A helical minibinder against a stress responsive alpha/beta barrel protein

Target, the stress responsive alpha/beta barrel protein from Amycolatopsis: MFHHVVTFTFRPGVTRAGAFVLAEELRELAETLPGLRSYACGPDLGRREGNADFAVAAIFDTENALLNYLNHPEHKDIIARHVPAMVAERHGVQFADGGRAIESTEERT

Starting binder, 71 residues: GLTEREAIRVIAEVHRQMEREGLTGTEAYQVLENIFQLAKRDQEASTEELMRVSGLSRRLASQVVAQVAKI

Folding the sequences together gives this model.
Amino acid sequence: MFHHVVTFTFRPGVTRAGAFVLAEELRELAETLPGLRSYACGPDLGRREGNADFAVAAIFDTENALLNYLNHPEHKDIIARHVPAMVAERHGVQFADGGRAIESTEERT
Amino acid sequence: GLTEREAIRVIAEVHRQMEREGLTGTEAYQVLENIFQLAKRDQEASTEELMRVSGLSRRLASQVVAQVAKI
């Protein structure tokens, strides 16, 4: 499994409207992507001081699927339209693991 | 009824529409933020502003504003 995790800390004055628009545009793109196992993004819950303001957490079946997302023209367009205006700090990691689904206890028949 | 996600999807499309019409992303954000803030204190005024910038029907705009007011 190939993981893509990003956090954003927003610039002063960035609004909830911008955060919701960004999240929805990313989710709409994700719905079109092959090889995407899961995609979640959105604003921080606001329950802890020191947290980032927004996160993306995605899992791809292959490294090629992850790279296709990162290089996707619509992804680049979304980032270019939103990130310079909204984001003061970005921290990202892509990592692989041998992750396994939790085994079902159901018997096969 | 319109769900929260459906309302935000409409807002995202309005944002894209404003950019196609020549607003910068920052200008479009400010328009939408004004609509969000207005929705919390005057939903009728927020509906009219959303209609003005988007061309949405009053029915759809009012449903969107009602959801946005809860956010």
């Amino acid at each position: 499994m190939f993981h893509h995790v990003v956090t954003f800390t927003f610039r002063p004055g960035v609004t909830r409207a911008g955060a919701f628009v960004l999240a929805e545009e990313l989710r709409e793109l994700a719905e079109t992507l092959p090889g995407l196992r899961s995609y979640a993004c959105g604003p921080d819950l606001g329950r802890r001081e020191g947290n980032a303001d927004f996160a993306v957490a995605a899992i791809f079946d292959t490294e090629n699927a992850l790279l296709n997302y990162l290089n996707h023209p619509e992804h680049k367009d979304i980032i270019a339209r939103h990130v310079p205006a909204m984001v003061a700090e970005r921290h990202g990691v892509q990592f692989a693991d041998g992750g396994r689904a939790i085994e079902s206890t159901e018997e096969r028949t | 009824g319109l769900t929260e996600r459906e309302a935000i999807r409409v807002i995202a499309e309005v944002h894209r529409q404003m950019e196609r019409e020549g607003l910068t992303g920052t200008e479009a954000y400010q328009v939408l933020e004004n609509i969000f803030q207005l929705a919390k204190r005057d939903q009728e005024a927020s509906t009219e502003e959303l209609m003005r910038v988007s061309g949405l029907s009053r029915r759809l705009a009012s449903q969107v504003v009602a959801q946005v007011a809860k956010i």

The site was mostly helical. On the target, a nonpolar patch of Ala17, Phe20 and Val21 adjoined an acidic row of Glu24, Glu28 and Glu31, while another stretch supplied Arg81, His82 and Met86. The binder's first helix faced the acidic row with Arg5, Arg9 and Arg16, and its Ile8, Phe36 and terminal Ile71 lay against the patch. All structures and binding outcomes described here were computed, not measured.

1. The swap E33L ranked lower than the starting binder. Glu33, in the binder's second helix, had rested against target Thr15 and hydrogen-bonded to it. A leucine side chain cannot form that bond, a plausible cause of the loss, although the candidate could not be placed reliably on the target.

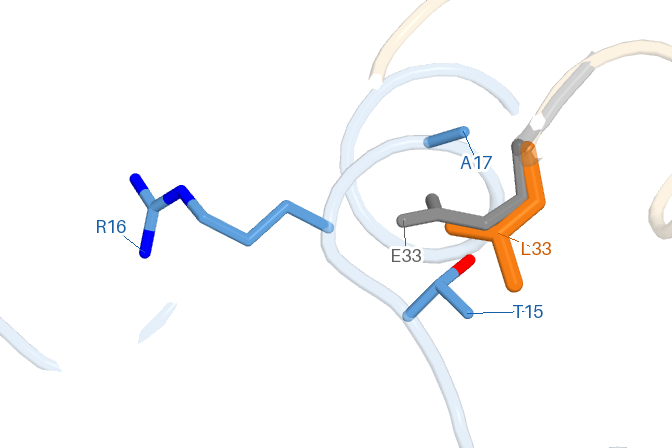
E33L overlaid on the earlier pose, with the old side chain gray, the new one orange, and target Thr15, Arg16 and Ala17 blue. Throughout, dashed lines are the polar contacts of just the one model drawn; the description keeps to bonds found in a majority of the models.

2. Predicted affinity fell with R5N/F36I. Binder Arg5 had formed salt bridges with target Glu24 and Glu31, and binder Phe36 had covered target Ala17. The swaps removed a positive charge and an aromatic ring together, and the resulting binding mode was uncertain, so neither could be blamed alone.

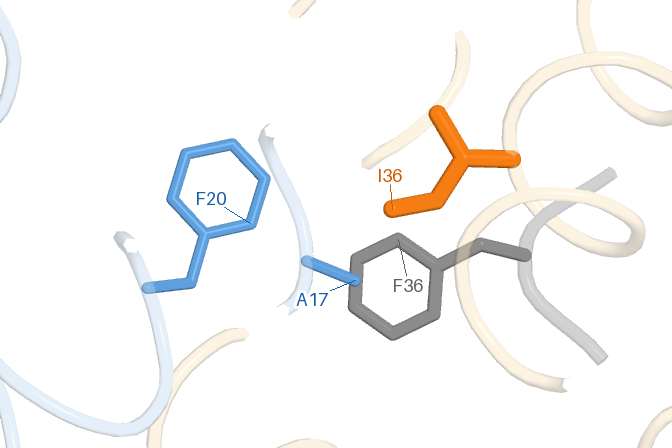
F36I beside target Ala17 and Phe20.

3. L32M ranked higher and became the parent sequence, the basis for further swaps. Leu32, in the binder's second helix, had only grazed target Ala17 and Val21, and methionine made no persistent contact. Binder Glu33 and Gln37, however, gained hydrogen bonds to the backbone of target Thr15 and Gly13, respectively, suggesting an indirect benefit.

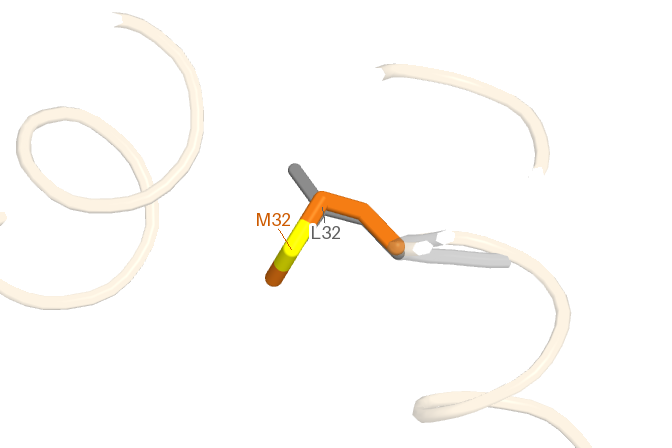
L32M, with the old binder overlaid on the new pose and no target residue near enough to draw.

4. The candidate I11R/E19Y ranked far below the parent sequence. In the binder's first helix, Ile11 had touched target Val21, and Glu19 had paired with the charge of target Arg81. No dependable pose emerged. Either a charge at a nonpolar contact or the loss of the salt bridge could have been responsible.

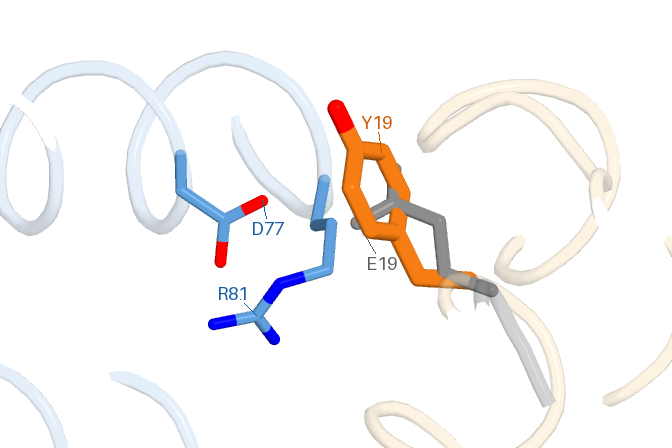
E19Y with target Asp77 and Arg81.

5. G25V left the ranking essentially unchanged and was not kept. Gly25, in the binder's second helix, had brushed target Ala80 and Arg81, whereas valine packed against Arg81. The binder also shifted, bringing its Ala12 onto target Glu24 but drawing its Ile8 and Ile11 off target Val21. Gains and losses may have cancelled.

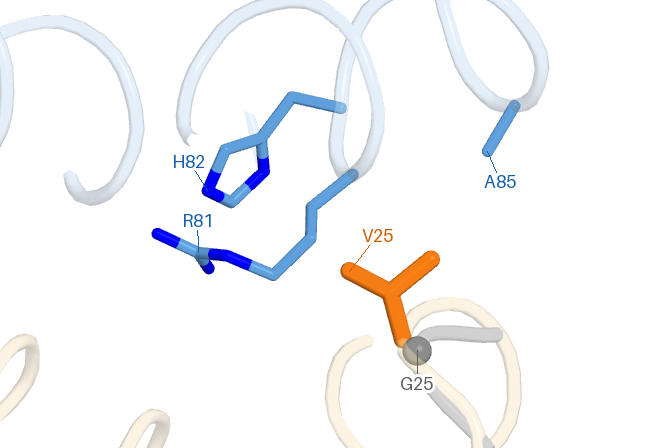
G25V near target Arg81, His82 and Ala85, with the old binder overlaid on the new pose.

6. R9H/H15N ranked worse. Binder Arg9 had made salt bridges with target Glu24 and Glu28, while histidine offered only a hydrogen bond to Glu28. At binder position 15, asparagine traded contacts with target Arg81 and His82 for a hydrogen bond to target Glu25. The new bonds apparently did not repay the lost charge pairing and packing, though the swaps were not separated.

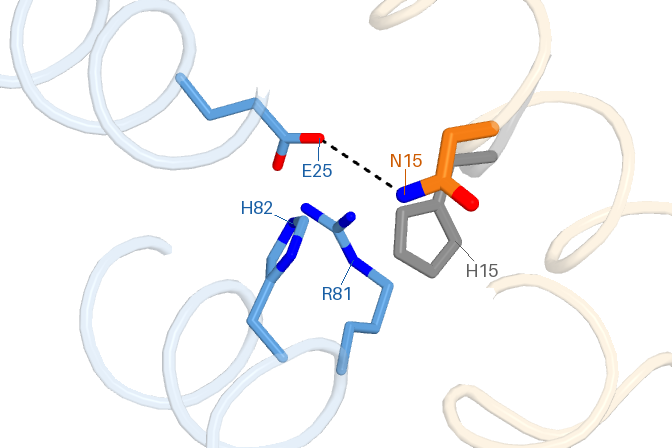
H15N among target Glu25, Arg81 and His82.

7. With E19L, predicted affinity fell. Leucine still lay against target Arg81 but could not reproduce the salt bridge of binder Glu19. Removing a negative charge from the neighbourhood of target Asp77 seemed insufficient compensation.

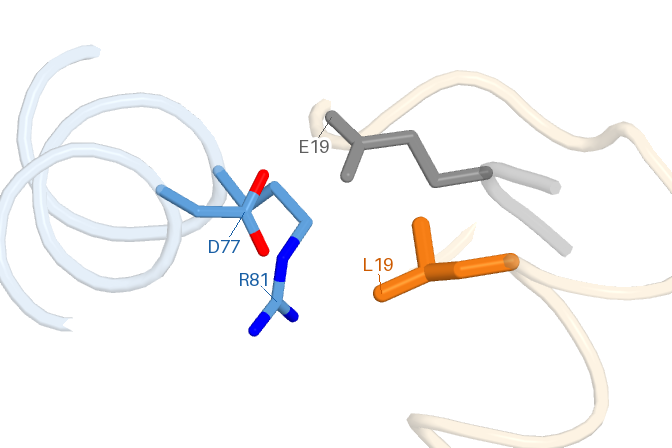
E19L beside target Asp77 and Arg81.

8. Y29H ranked better and joined L32M in the parent sequence. In the binder's second helix, histidine leaned on target Ala85 and Met86 just as tyrosine had. Elsewhere, binder Arg5 gained packing against target Glu24, and binder Glu19 no longer sat close to the like charge of target Asp77. These adjustments may have helped, since the contacts at position 29 did not explain the gain.

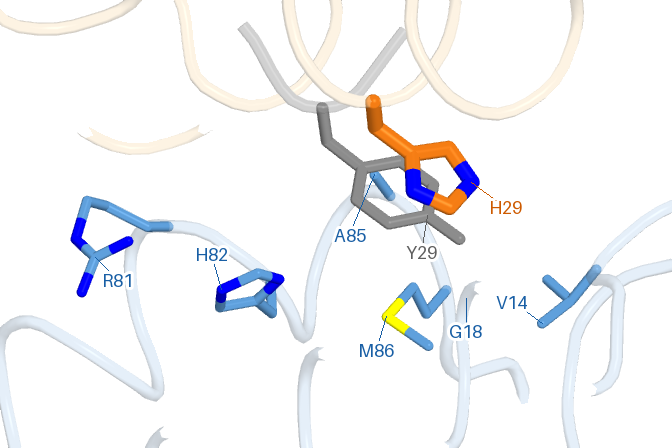
Y29H with target Val14, Gly18, Arg81, His82, Ala85 and Met86.

9. Predicted affinity fell steeply for R16W/E33T. Binder Arg16 had formed salt bridges with target Glu25 and Glu28, whereas tryptophan lay against target Arg81. Threonine at binder position 33 only skimmed target Gly13 and Thr15, losing the glutamate's hydrogen bonds to Thr15. Both helices thus gave up polar contacts, and their shares of the cost remained unknown.

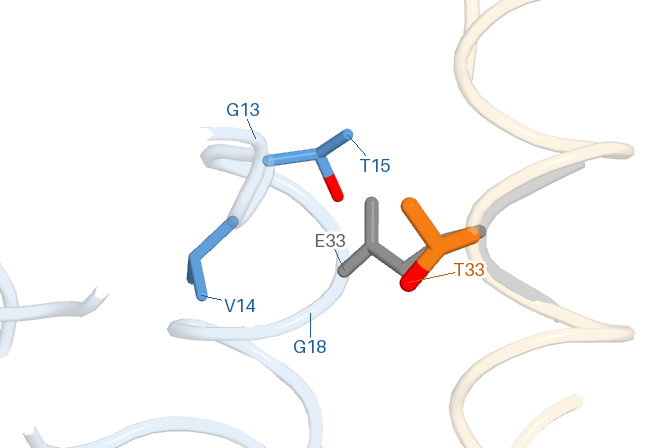
E33T near target Gly13, Val14, Thr15 and Gly18.

10. I71G ranked far lower. The binder's terminal isoleucine had nestled against target Arg16, Ala17 and Phe20, but glycine kept only a glancing contact with that arginine. Binder Arg5 also lost its salt bridge to target Glu31, and binder Phe36 its contact with target Gly18. The terminal side chain probably both covered the nonpolar patch and steadied the wider interface.

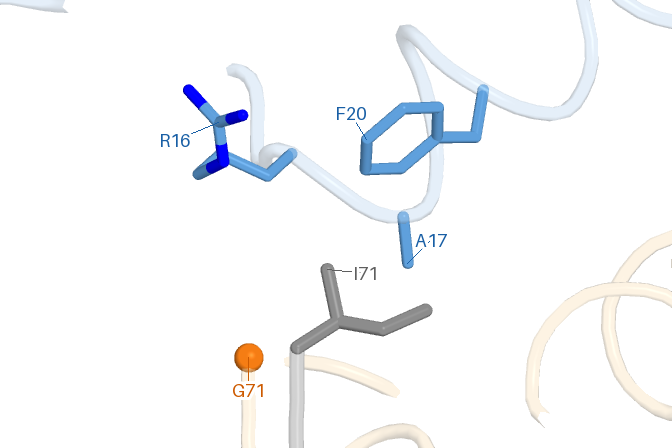
I71G beside target Arg16, Ala17 and Phe20.

11. The swap I11Q ranked far worse than the parent sequence. Binder Ile11 had met target Val21, and the glutamine candidate had no trustworthy placement. The result suggested a need for nonpolar character here, consistent with the earlier candidate containing I11R. Whether that need arose at the interface or in the binder's own fold was unresolved.

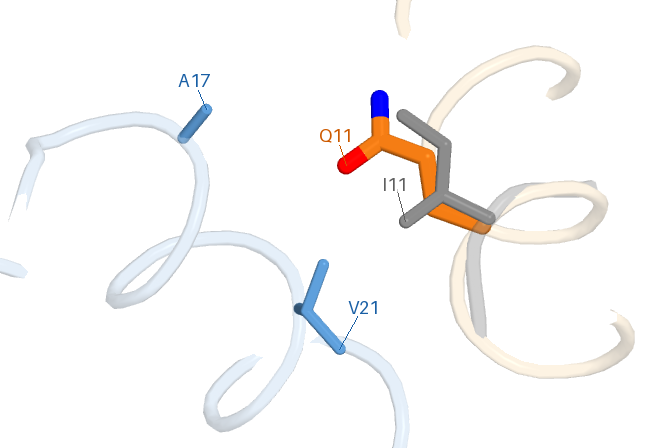
I11Q overlaid on the earlier pose, with target Ala17 and Val21.

12. G25Q ranked lower. Where glycine had scarcely reached target Arg81, glutamine packed against target Arg81 and Pro84 and hydrogen-bonded to the backbone of target Ala80 and Ala85. These added contacts did not explain the decline, although immobilizing a flexible amide and stripping away its water can cost more than the new bonds return.

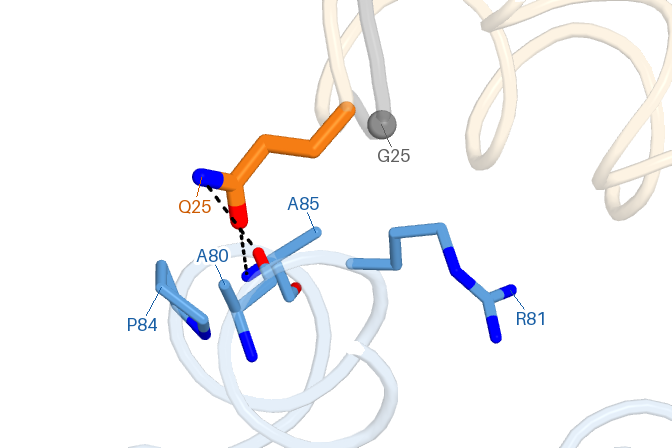
G25Q among target Ala80, Arg81, Pro84 and Ala85.

13. A large fall in predicted affinity followed I8L. Leucine preserved the contacts of binder Ile8 with target Phe20 and Glu24 but missed target Val21. Binder Glu33 also lost its bond to the backbone of target Thr15, while binder Arg9 gained a salt bridge to target Glu31. Since leucine and isoleucine are isomers, the position of the branch probably mattered more than hydrophobicity.

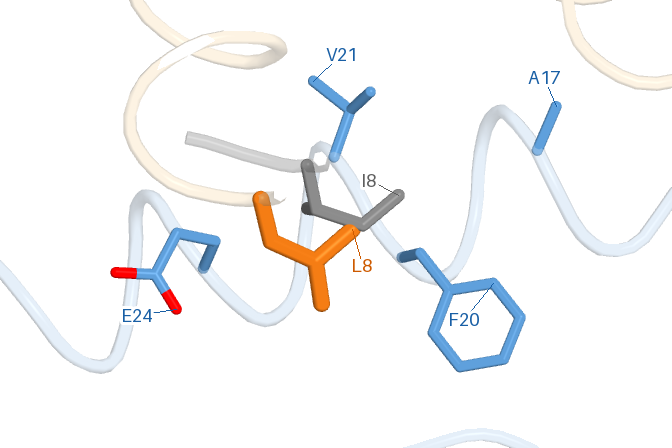
I8L with target Ala17, Phe20, Val21 and Glu24.

14. R5P ranked much worse. The salt bridges from binder Arg5 to target Glu24 and Glu31 disappeared, leaving proline in marginal contact with Glu24. Proline also lacks a backbone amide hydrogen and may have disturbed the first helix, so the penalty could not be assigned to charge alone.

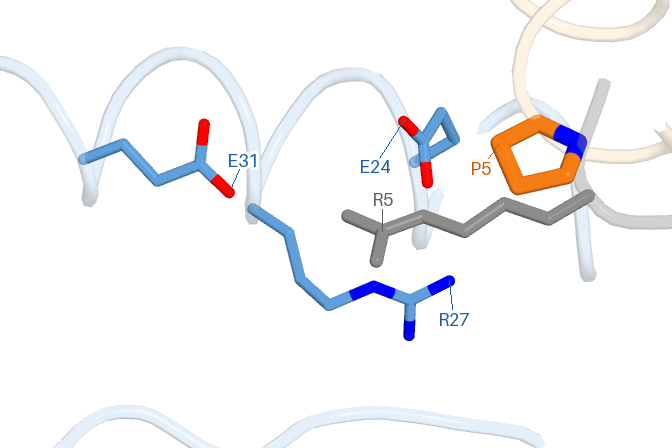
R5P near target Glu24, Arg27 and Glu31.

15. E19L, now in the parent sequence carrying His29, again ranked lower. This time both glutamate and leucine simply rested against target Arg81, so the contacts offered no explanation. A general attraction between the acidic side chain and that arginine would fit every candidate altered at position 19.

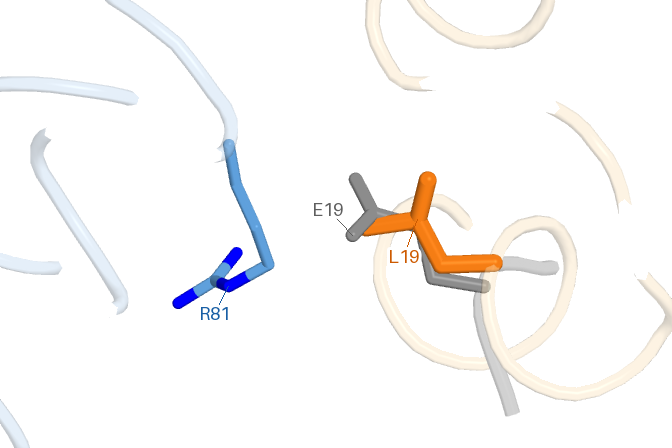
E19L beside target Arg81.

16. Predicted affinity rose sharply with G25V/M32L, which became the parent sequence. Binder Val25 packed against target Arg81 and His82, where glycine had hardly engaged, and the restored Leu32 lightly touched target Ala17 and Val21. As the binder shifted, its Arg5 met target Arg27, its Ala12 met target Glu24, and its Arg9 paired with target Glu31. Its Ile8 and Ile11 left target Val21, and its Arg16 lost a salt bridge to target Glu25. Earlier, G25V alone had been neutral and methionine had outranked leucine, so the swaps probably depended on each other or on binder His29.

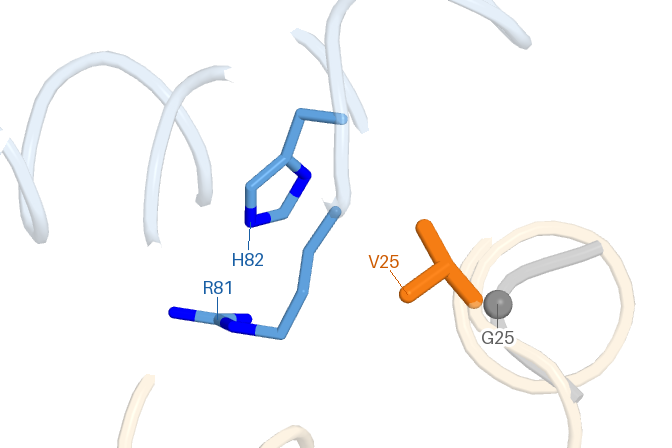
G25V with target Arg81 and His82, the old binder overlaid on the new pose.

That candidate was the best overall and ranked far above the starting binder. With position 32 restored, its net change was G25V/Y29H.

Final sequence: GLTEREAIRVIAEVHRQMEREGLTVTEAHQVLENIFQLAKRDQEASTEELMRVSGLSRRLASQVVAQVAKI

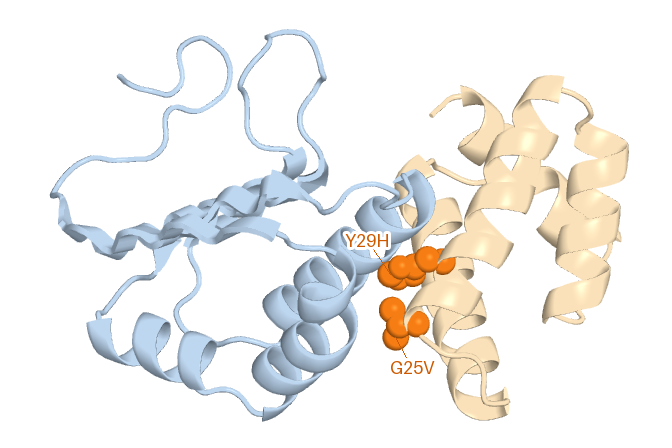
The final complex, with the target pale blue, the binder pale orange, and side chains that differ from the start as orange spheres.

Against this target, the predictions favored arginines at binder positions 5, 9 and 16, facing the acidic row. They favored isoleucines at 8 and 71 against target Phe20, and at 11 even though its contact with target Val21 lapsed in the final pose. Binder Phe36 helped cover the nonpolar patch, but like the arginines at 9 and 16 it was never varied alone. Glutamate was preferred at binder position 19, beside target Arg81, and at 33, where it accepted hydrogen bonds around target Thr15 to Ala17. Near target His82, the best combination was binder Val25 and His29, with leucine at 32. The predictions disfavored replacing the charged contacts with neutral side chains, placing long polar residues at 11 or 25, putting proline at 5, altering the branching at 8, or removing the terminal side chain.